# Designing a nanobody against a DUF3168 domain-containing protein

A phenylalanine on a strand of the target, a DUF3168 domain-containing protein, marks this binding site, with a helix and loops bearing lysine, arginine and isoleucine nearby. All structures here are predicted, and each effect on binding is judged from a model's rating of the interface, not measured.

Target sequence: MAELIVPKPSVALAVQALIAGLPQTGLTGVFVSSKKPGTATGHRILPGKFIRVTRLNPGGMLNRVTDQAHLLFECWDDSGEGEKLANAARGVLRAASGQTIAGGFVRCAGDDNGPVEFPDPDVPSHDRYQFTVDLLISTN

Starting nanobody: EVQLVESGGGLVQPGRSLTLSCAASGFSVSDYIMGWYRQAPGKQRELVAAIFDGSTYYADSVKGRFTISRDNAKNSIYLQMNSLRPEDTALYYCAADDDERDKLYWGQGTQVTVSS

The two are predicted to dock like this:
């Protein structure tokens, strides 16, 4: 019986992977979201450890059942340990291969770049490291 | 028009529990980072807890005692406060983080007093 094939949201999948996996690396209290963190000038909500997930490629379906998502991870840390946070997140995402997360099966997690320090002038209280990962996500 | 209305505050004895509610209108609570702040007399307003997209944050002073939650059907967020202490006495505010306008919306606040 053929089922309806609906690609899973790649950003939501990556967010759920990080929420579940980062505590296993010993890092707790990390706020993971698709939204930009607050700024000192905006008096916005600004957690001490924050990761934003953004999809960089507008399309990416390799075939009828596989989505290739090129994702950017920006990691802010207010204690000068942003590289440690970014590397923990990289490890979680690399380990996602062969797992089903948020209803999507991750066939492969690879082709990453970074982490690279890229200070955010809007968030001077935090350092920022960023990296990218390709996720091959299937509905089978 | 964005509106946030807090409720559930009151006077409680130390060690007891209290649940704060924040009903939102003019936007969906699922679209914004939502938070609870508190302000004790003579002190600056501080972030207590935040929630978005399954992710939560807690200030160290309340971690393990307070729980933030969201009910999308009621367009509301909650703060469950357990093991209350006199130092938790404050005016508690609901906030919504509008990242597109770089602006934080506030409710009117609800008073929590923890006293023997």
């Amino acid at each position: 019986m053929a089922e309806l094939i609906v690609p899973k949201p790649s950003v939501a999948l990556a967010v759920q992977a990080l929420i579940a996996g980062l505590p296993q690396t010993g890092l707790t209290g990390v706020f993971v979201s698709s939204k930009k963190p607050g700024t000192a000038t905006g008096h916005r909500i600004l957690p001490g450890k924050f990761i934003r997930v953004t999809r960089l490629n507008p399309g990416g379906m390799l075939n009828r059942v596989t989505d290739q998502a090129h994702l950017l991870f920006e990691c802010w840390d207010d204690s000068g340990e942003g590289e440690k946070l970014a590397n923990a997140a990289r490890g979680v995402l690399r380990a996602a291969s062969g797992q089903t997360i948020a209803g999507g099966f991750v066939r492969c997690a690879g082709d990453d770049n970074g982490p690279v320090e890229f200070p955010d002038p809007d968030v001077p209280s935090h350092d920022r490291y960023q990296f990218t990962v390709d996720l091959l996500i299937s509905t089978n | 028009e964005v509106q946030l209305v807090e409720s559930g505050g009151g006077l409680v004895q130390p060690g007891r529990s209290l649940t704060l509610s924040c009903a939102a209108s003019g936007f969906s609570v699922s679209d914004y980072i939502m938070g609870w702040y508190r302000q004790a007399p003579g002190k600056q307003r501080e972030l207590v807890a935040a929630i978005f997209d399954g992710s939560t944050y807690y200030a160290d002073s309340v971690k393990g005692r307070f729980t933030i939650s969201r009910d999308n059907a009621k367009n509301s967020i909650y703060l469950q406060m357990n093991s209350l202490r006199p130092e938790d006495t404050a005016l508690y505010y609901c906030a919504a983080d509008d990242d597109e306008r770089d602006k934080l919306y506030w409710g009117q606040g609800t008073q929590v007093t923890v006293s023997s």

Numbering runs sequentially along each chain, without an antibody scheme. At the start, the binder's Ile33, Phe52 and Ser55 gather around target Phe31, its framework residues Tyr37 and Leu47 meet target Ile45, and its CDR3 aspartates pair with target Lys35 and Arg44. Each variant is made from and compared with the working design, initially this nanobody.

## 1. Serine 55 to threonine

Changing binder serine 55 to threonine decreases predicted affinity. In CDR2, the serine sits against target Ile19, Phe31 and Val32 and hydrogen bonds to the Val32 backbone. The variant cannot be placed reliably. Threonine keeps a hydroxyl, so its extra methyl group may be too much for this snug spot.

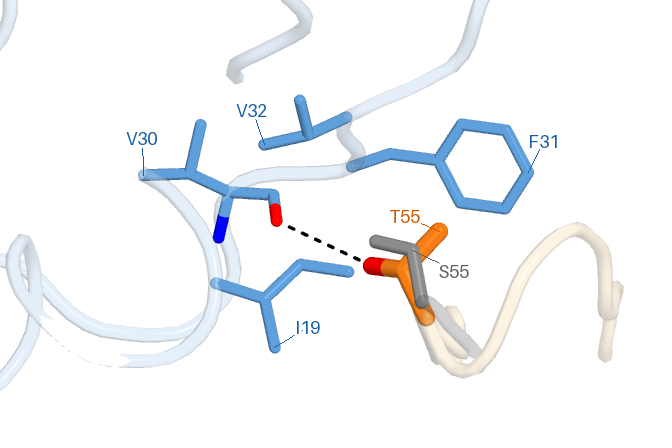
Serine 55 to threonine, with the old side chain gray, the new one orange, and target Ile19, Phe31 and Val32 blue. These views use one predicted model apiece and draw its polar contacts as dashes; the description keeps to bonds found in a majority of the models.

## 2. Aspartate 97 to tyrosine

The change of binder aspartate 97 to tyrosine is predicted to destabilize the complex. This CDR3 aspartate forms a salt bridge with target Arg44 and a hydrogen bond to the Ile45 backbone. The bulky, neutral tyrosine instead meets target Asn57 and Pro58 in a shifted pose. Binder Ile33 and Tyr37 also lose target Ile45, and Phe52 loses target Phe31, suggesting that position 97 helps set the nanobody's orientation.

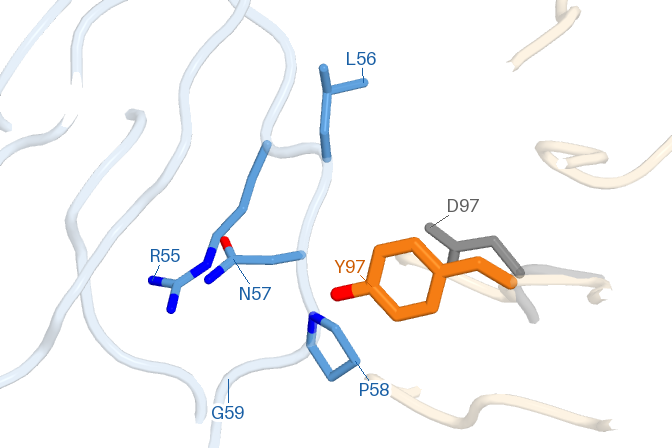
Aspartate 97 to tyrosine near target Asn57 and Pro58, with the old binder laid onto the new pose.

## 3. Isoleucine 51 to tyrosine and aspartate 53 to leucine

With isoleucine 51 changed to tyrosine and aspartate 53 to leucine, the nanobody is expected to be a much weaker binder. Both original CDR2 residues are peripheral: Ile51 grazes target Phe31, and Asp53 brushes Val15 and Gln16 on the target's helix. No dependable pose emerges, and this variant alone cannot show which change is responsible.

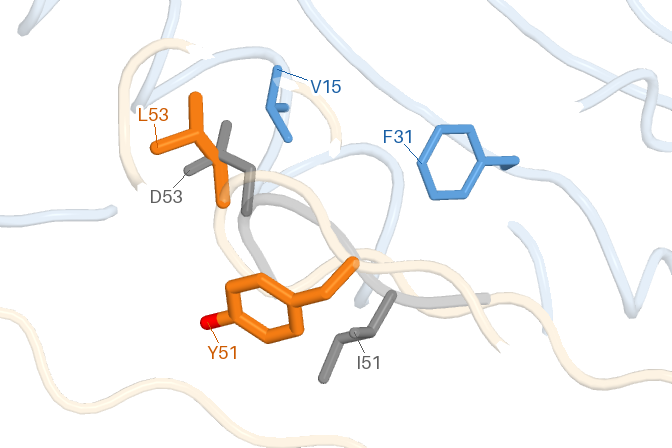
Isoleucine 51 to tyrosine and aspartate 53 to leucine, with target Val15 and Phe31.

## 4. Aspartate 102 to phenylalanine

A variant taking binder aspartate 102 to phenylalanine is inferior by the score. Asp102 gives CDR3 another salt bridge to target Arg44. An aromatic ring can stack on arginine, but the variant's position is too uncertain to show any such contact, and the missing charge is a plausible cause.

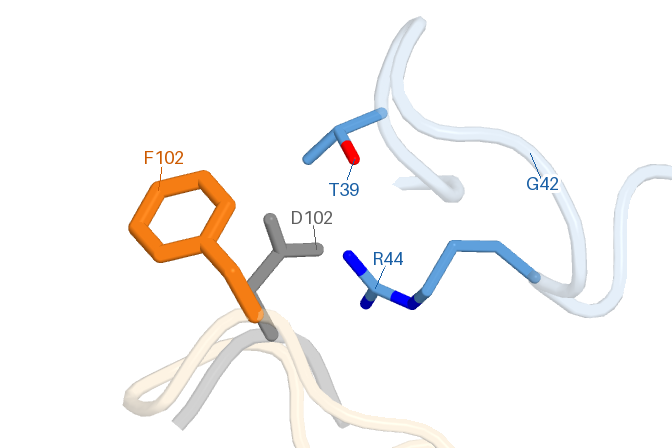
Aspartate 102 to phenylalanine beside target Thr39, Gly42 and Arg44.

## 5. Aspartate 102 to histidine

Predicted affinity decreases sharply on changing binder aspartate 102 to histidine. Histidine is polar but offers no negative charge to target Arg44, and the complex has no trustworthy arrangement. The contacts do not explain why it costs more than phenylalanine.

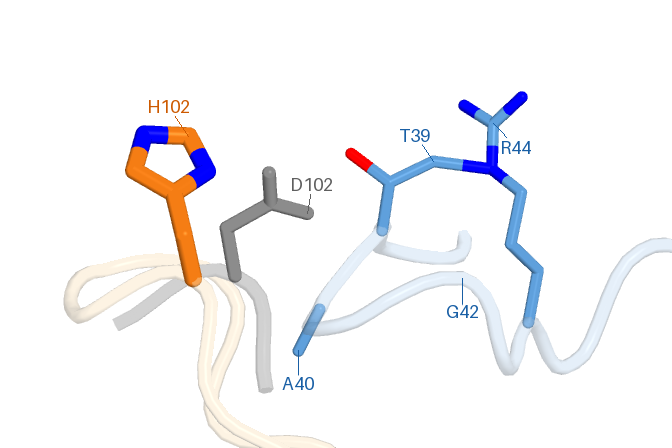
Aspartate 102 to histidine, with target Thr39, Ala40, Gly42 and Arg44.

## 6. Aspartate 102 to glutamine

Changing binder aspartate 102 to glutamine is predicted to destabilize the complex. The neutral amide gives up the salt bridge to target Arg44 and only skims Thr39, Ala40 and Thr41.

Other contacts move too. Binder Asp97 trades its hydrogen bond to the target backbone at Ile45 for one at Gly38, Asp99 loses its salt bridge to target Lys35, and Ile33 gains target Pro37. The charge at 102 may therefore help keep CDR3 in register.

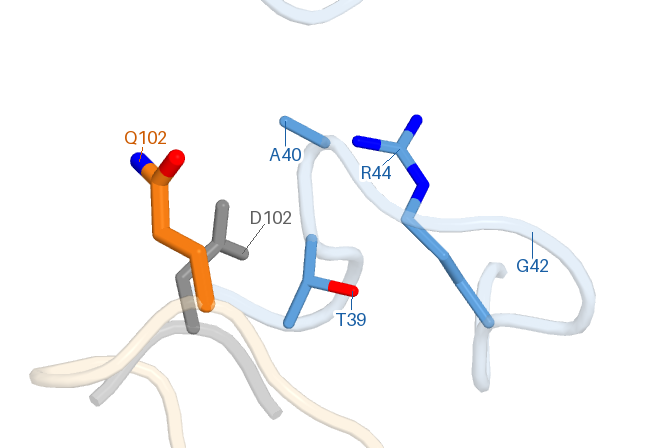
Aspartate 102 to glutamine near target Thr39, Ala40, Gly42 and Arg44.

## 7. Serine 55 to phenylalanine and threonine 56 to serine

Together, the binder changes serine 55 to phenylalanine and threonine 56 to serine give a variant that is far inferior by the score. Thr56 only lightly touches target Phe31, whereas Ser55 bonds to the Val32 backbone, which a phenyl ring cannot do. Crowding at 55 is a reasonable suspect, but the changes are not separated and the new pose is unreliable.

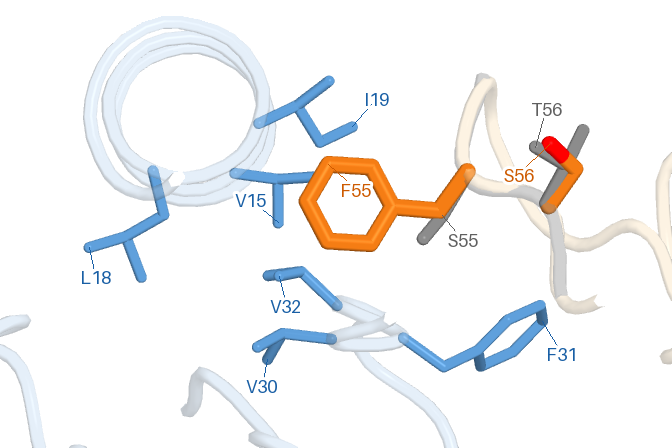
Serine 55 to phenylalanine and threonine 56 to serine, laid onto the earlier pose near target Ile19, Phe31 and Val32.

## 8. Serine 55 to tyrosine

The nanobody is expected to be a far weaker binder after changing its serine 55 to tyrosine. The model finds no convincing placement. Tyrosine carries its hydroxyl at the far end of a ring, so it probably cannot reproduce serine's backbone bond or fit among target Ile19, Phe31 and Val32.

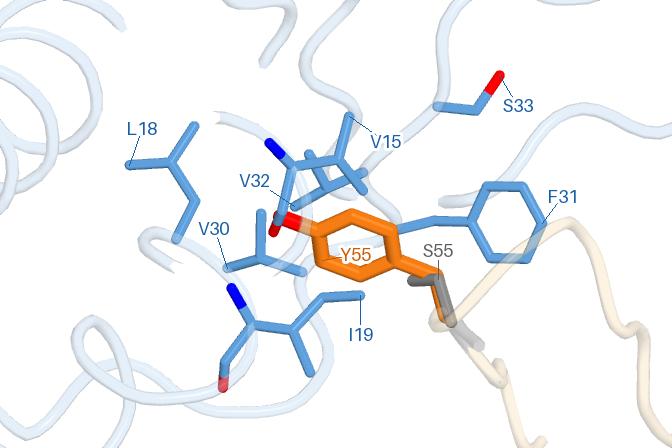
Serine 55 to tyrosine, laid onto the earlier pose beside target Val15, Ile19, Phe31 and Val32.

## 9. Serine 55 to leucine and aspartate 97 to serine

Changing binder serine 55 to leucine and aspartate 97 to serine greatly decreases predicted affinity. The pair removes both the hydroxyl facing target Val32 and a carboxylate facing target Arg44. Either loss could matter, and without a settled pose no replacement contacts can be identified.

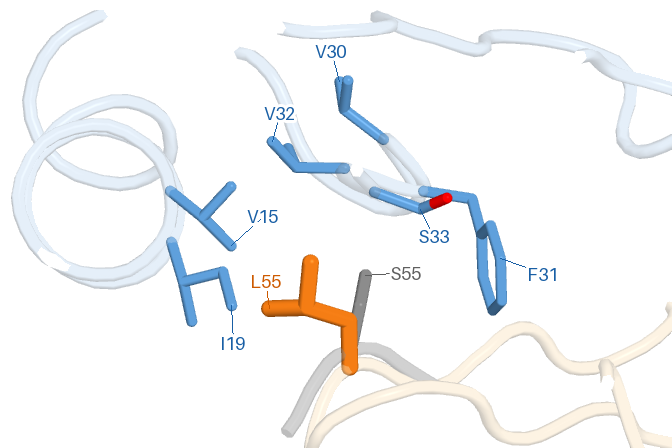
Serine 55 to leucine, laid onto the earlier pose among target Ile19, Phe31 and Val32.

## 10. Isoleucine 33 to tyrosine

Taking binder isoleucine 33 to tyrosine is predicted to destabilize the complex severely. This CDR1 isoleucine nestles among target Phe31, Lys35, Ile45 and Phe50. The variant's binding geometry is unresolved, but a longer, rigid side chain with a polar tip likely suits this mostly hydrophobic hollow poorly.

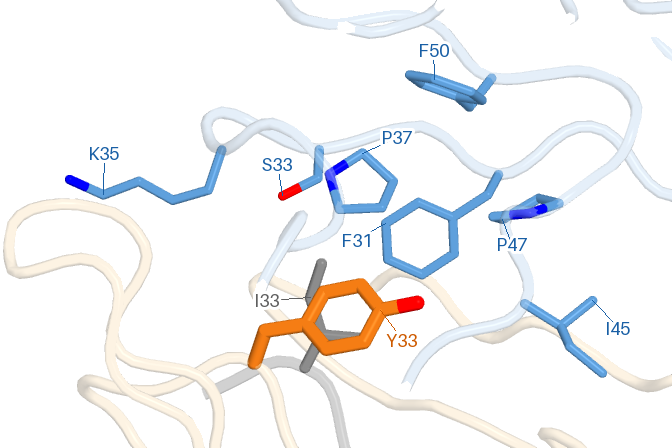
Isoleucine 33 to tyrosine, with target Phe31, Lys35, Ile45 and Phe50.

## 11. Isoleucine 51 to tyrosine

Predicted affinity increases when binder isoleucine 51 changes to tyrosine on its own. Old and new side chains both just graze target Phe31, so the contacts do not account for the gain. Tyr51 enters the working design. Since variant 3 differs from this one only by Leu53, the leucine appears to be the liability in that sequence.

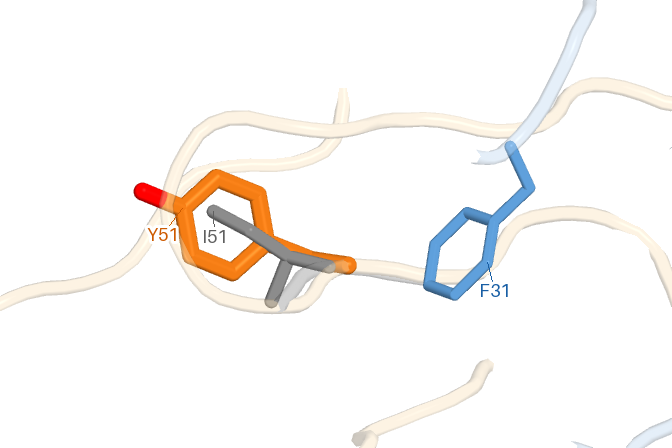
Isoleucine 51 to tyrosine beside target Phe31.

## 12. Alanine 50 to threonine

Changing binder alanine 50 to threonine gives a variant inferior by the score to the new working design. The CDR2 alanine makes glancing contact with target Phe31 and Ile45, while threonine rests more fully against Phe31. However, binder Ile33 loses target Ile45, and Asp97 lets go of target Arg44, salt bridge included, while gaining a bond to the Gly38 backbone. Closer local packing seems to come at the expense of more useful contacts, and Ala50 stays.

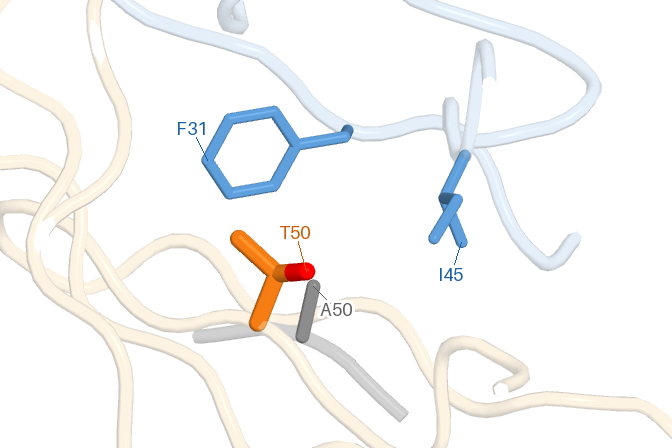
Alanine 50 to threonine, with target Phe31 and Ile45.

## 13. Tyrosine 32 to isoleucine and aspartate 53 to leucine

With tyrosine 32 changed to isoleucine and aspartate 53 to leucine, the nanobody is expected to be a much stronger binder. In the working design, Asp53 only brushes target Ile19. Leucine lays its nonpolar side chain against Ala12 on the target's helix and makes a backbone hydrogen bond to Gln16. Binder Ile33 gains contact with target Phe50, and Ala50 closes on target Phe31 and Ile45. Meanwhile, binder Asp99 loses its salt bridge to target Lys35, and Leu104 leaves target Ile45.

Position 32, in CDR1, has no consistent target contact before or after. Yet Ile32 is all that separates this sequence from variant 3, so it matters when Tyr51 and Leu53 are present, perhaps by altering how the loops sit together. Both changes join the working design.

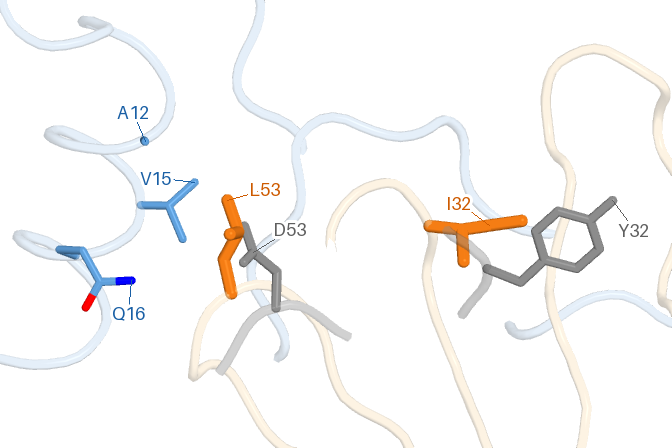
Tyrosine 32 to isoleucine and aspartate 53 to leucine, with target Ala12, Val15 and Gln16.

## 14. Phenylalanine 52 to leucine

Changing binder phenylalanine 52 to leucine decreases predicted affinity steeply. The CDR2 ring lies across target Phe31, Ser33, Ser34 and Lys35, and the variant has no well-defined pose. Leucine is also hydrophobic, which suggests that the ring's broad, flat shape is what this surface needs.

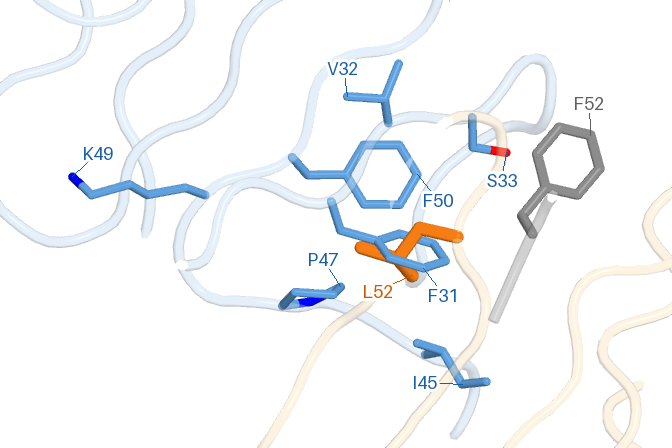
Phenylalanine 52 to leucine, laid onto the earlier pose near target Phe31, Ser33 and Ile45.

## 15. Aspartate 102 to tyrosine

The change of binder aspartate 102 to tyrosine is predicted to destabilize the complex greatly. Asp102 both leans on target Arg44 and pairs with its charge, while the tyrosine variant cannot be positioned with confidence. As with the other replacements here, losing the carboxylate is the likeliest explanation.

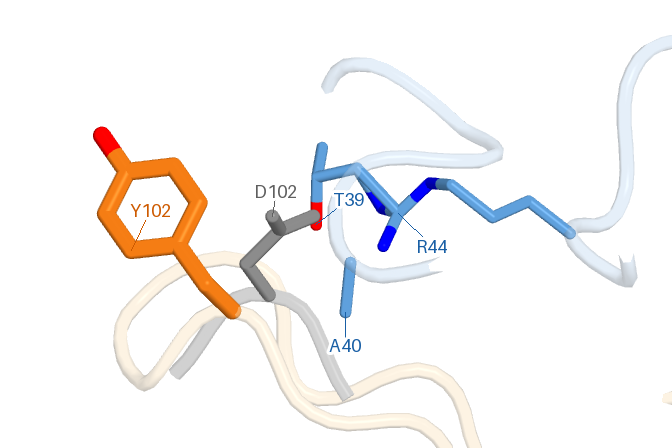
Aspartate 102 to tyrosine beside target Thr39, Ala40 and Arg44.

## The final design

The best design overall is variant 13, which carries tyrosine 32 to isoleucine, isoleucine 51 to tyrosine and aspartate 53 to leucine. It is far superior to the start by the score, and its interface is predicted with moderate confidence.

Final nanobody: EVQLVESGGGLVQPGRSLTLSCAASGFSVSDIIMGWYRQAPGKQRELVAAYFLGSTYYADSVKGRFTISRDNAKNSIYLQMNSLRPEDTALYYCAADDDERDKLYWGQGTQVTVSS

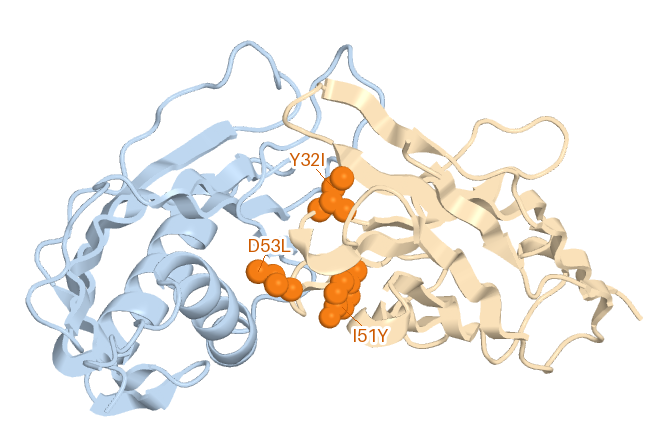
The whole final complex, with the target pale blue, the binder pale orange, and side chains that differ from the start as orange spheres.

## What this target wants from a binder

The predictions favor a closely fitted hydrophobic core over target Phe31 and Ile45. The binder supplies a branched aliphatic residue at 33, a small one at 50 and an aromatic ring at 52, flanked by Tyr37, Leu47 and Tyr57, which are not varied here. Polar anchors complete the fit: a small serine at 55 for the target's Val32 backbone, and aspartates at 97 and 102 for target Arg44.

The predicted gains lie at the edge of this core, with tyrosine at binder position 51 and with leucine at 53 facing the helix, the latter favored only in the company of Ile32. The predictions argue against adding bulk at 33, 50 or 55, giving up the ring at 52, or replacing either aspartate that holds target Arg44 with a neutral side chain.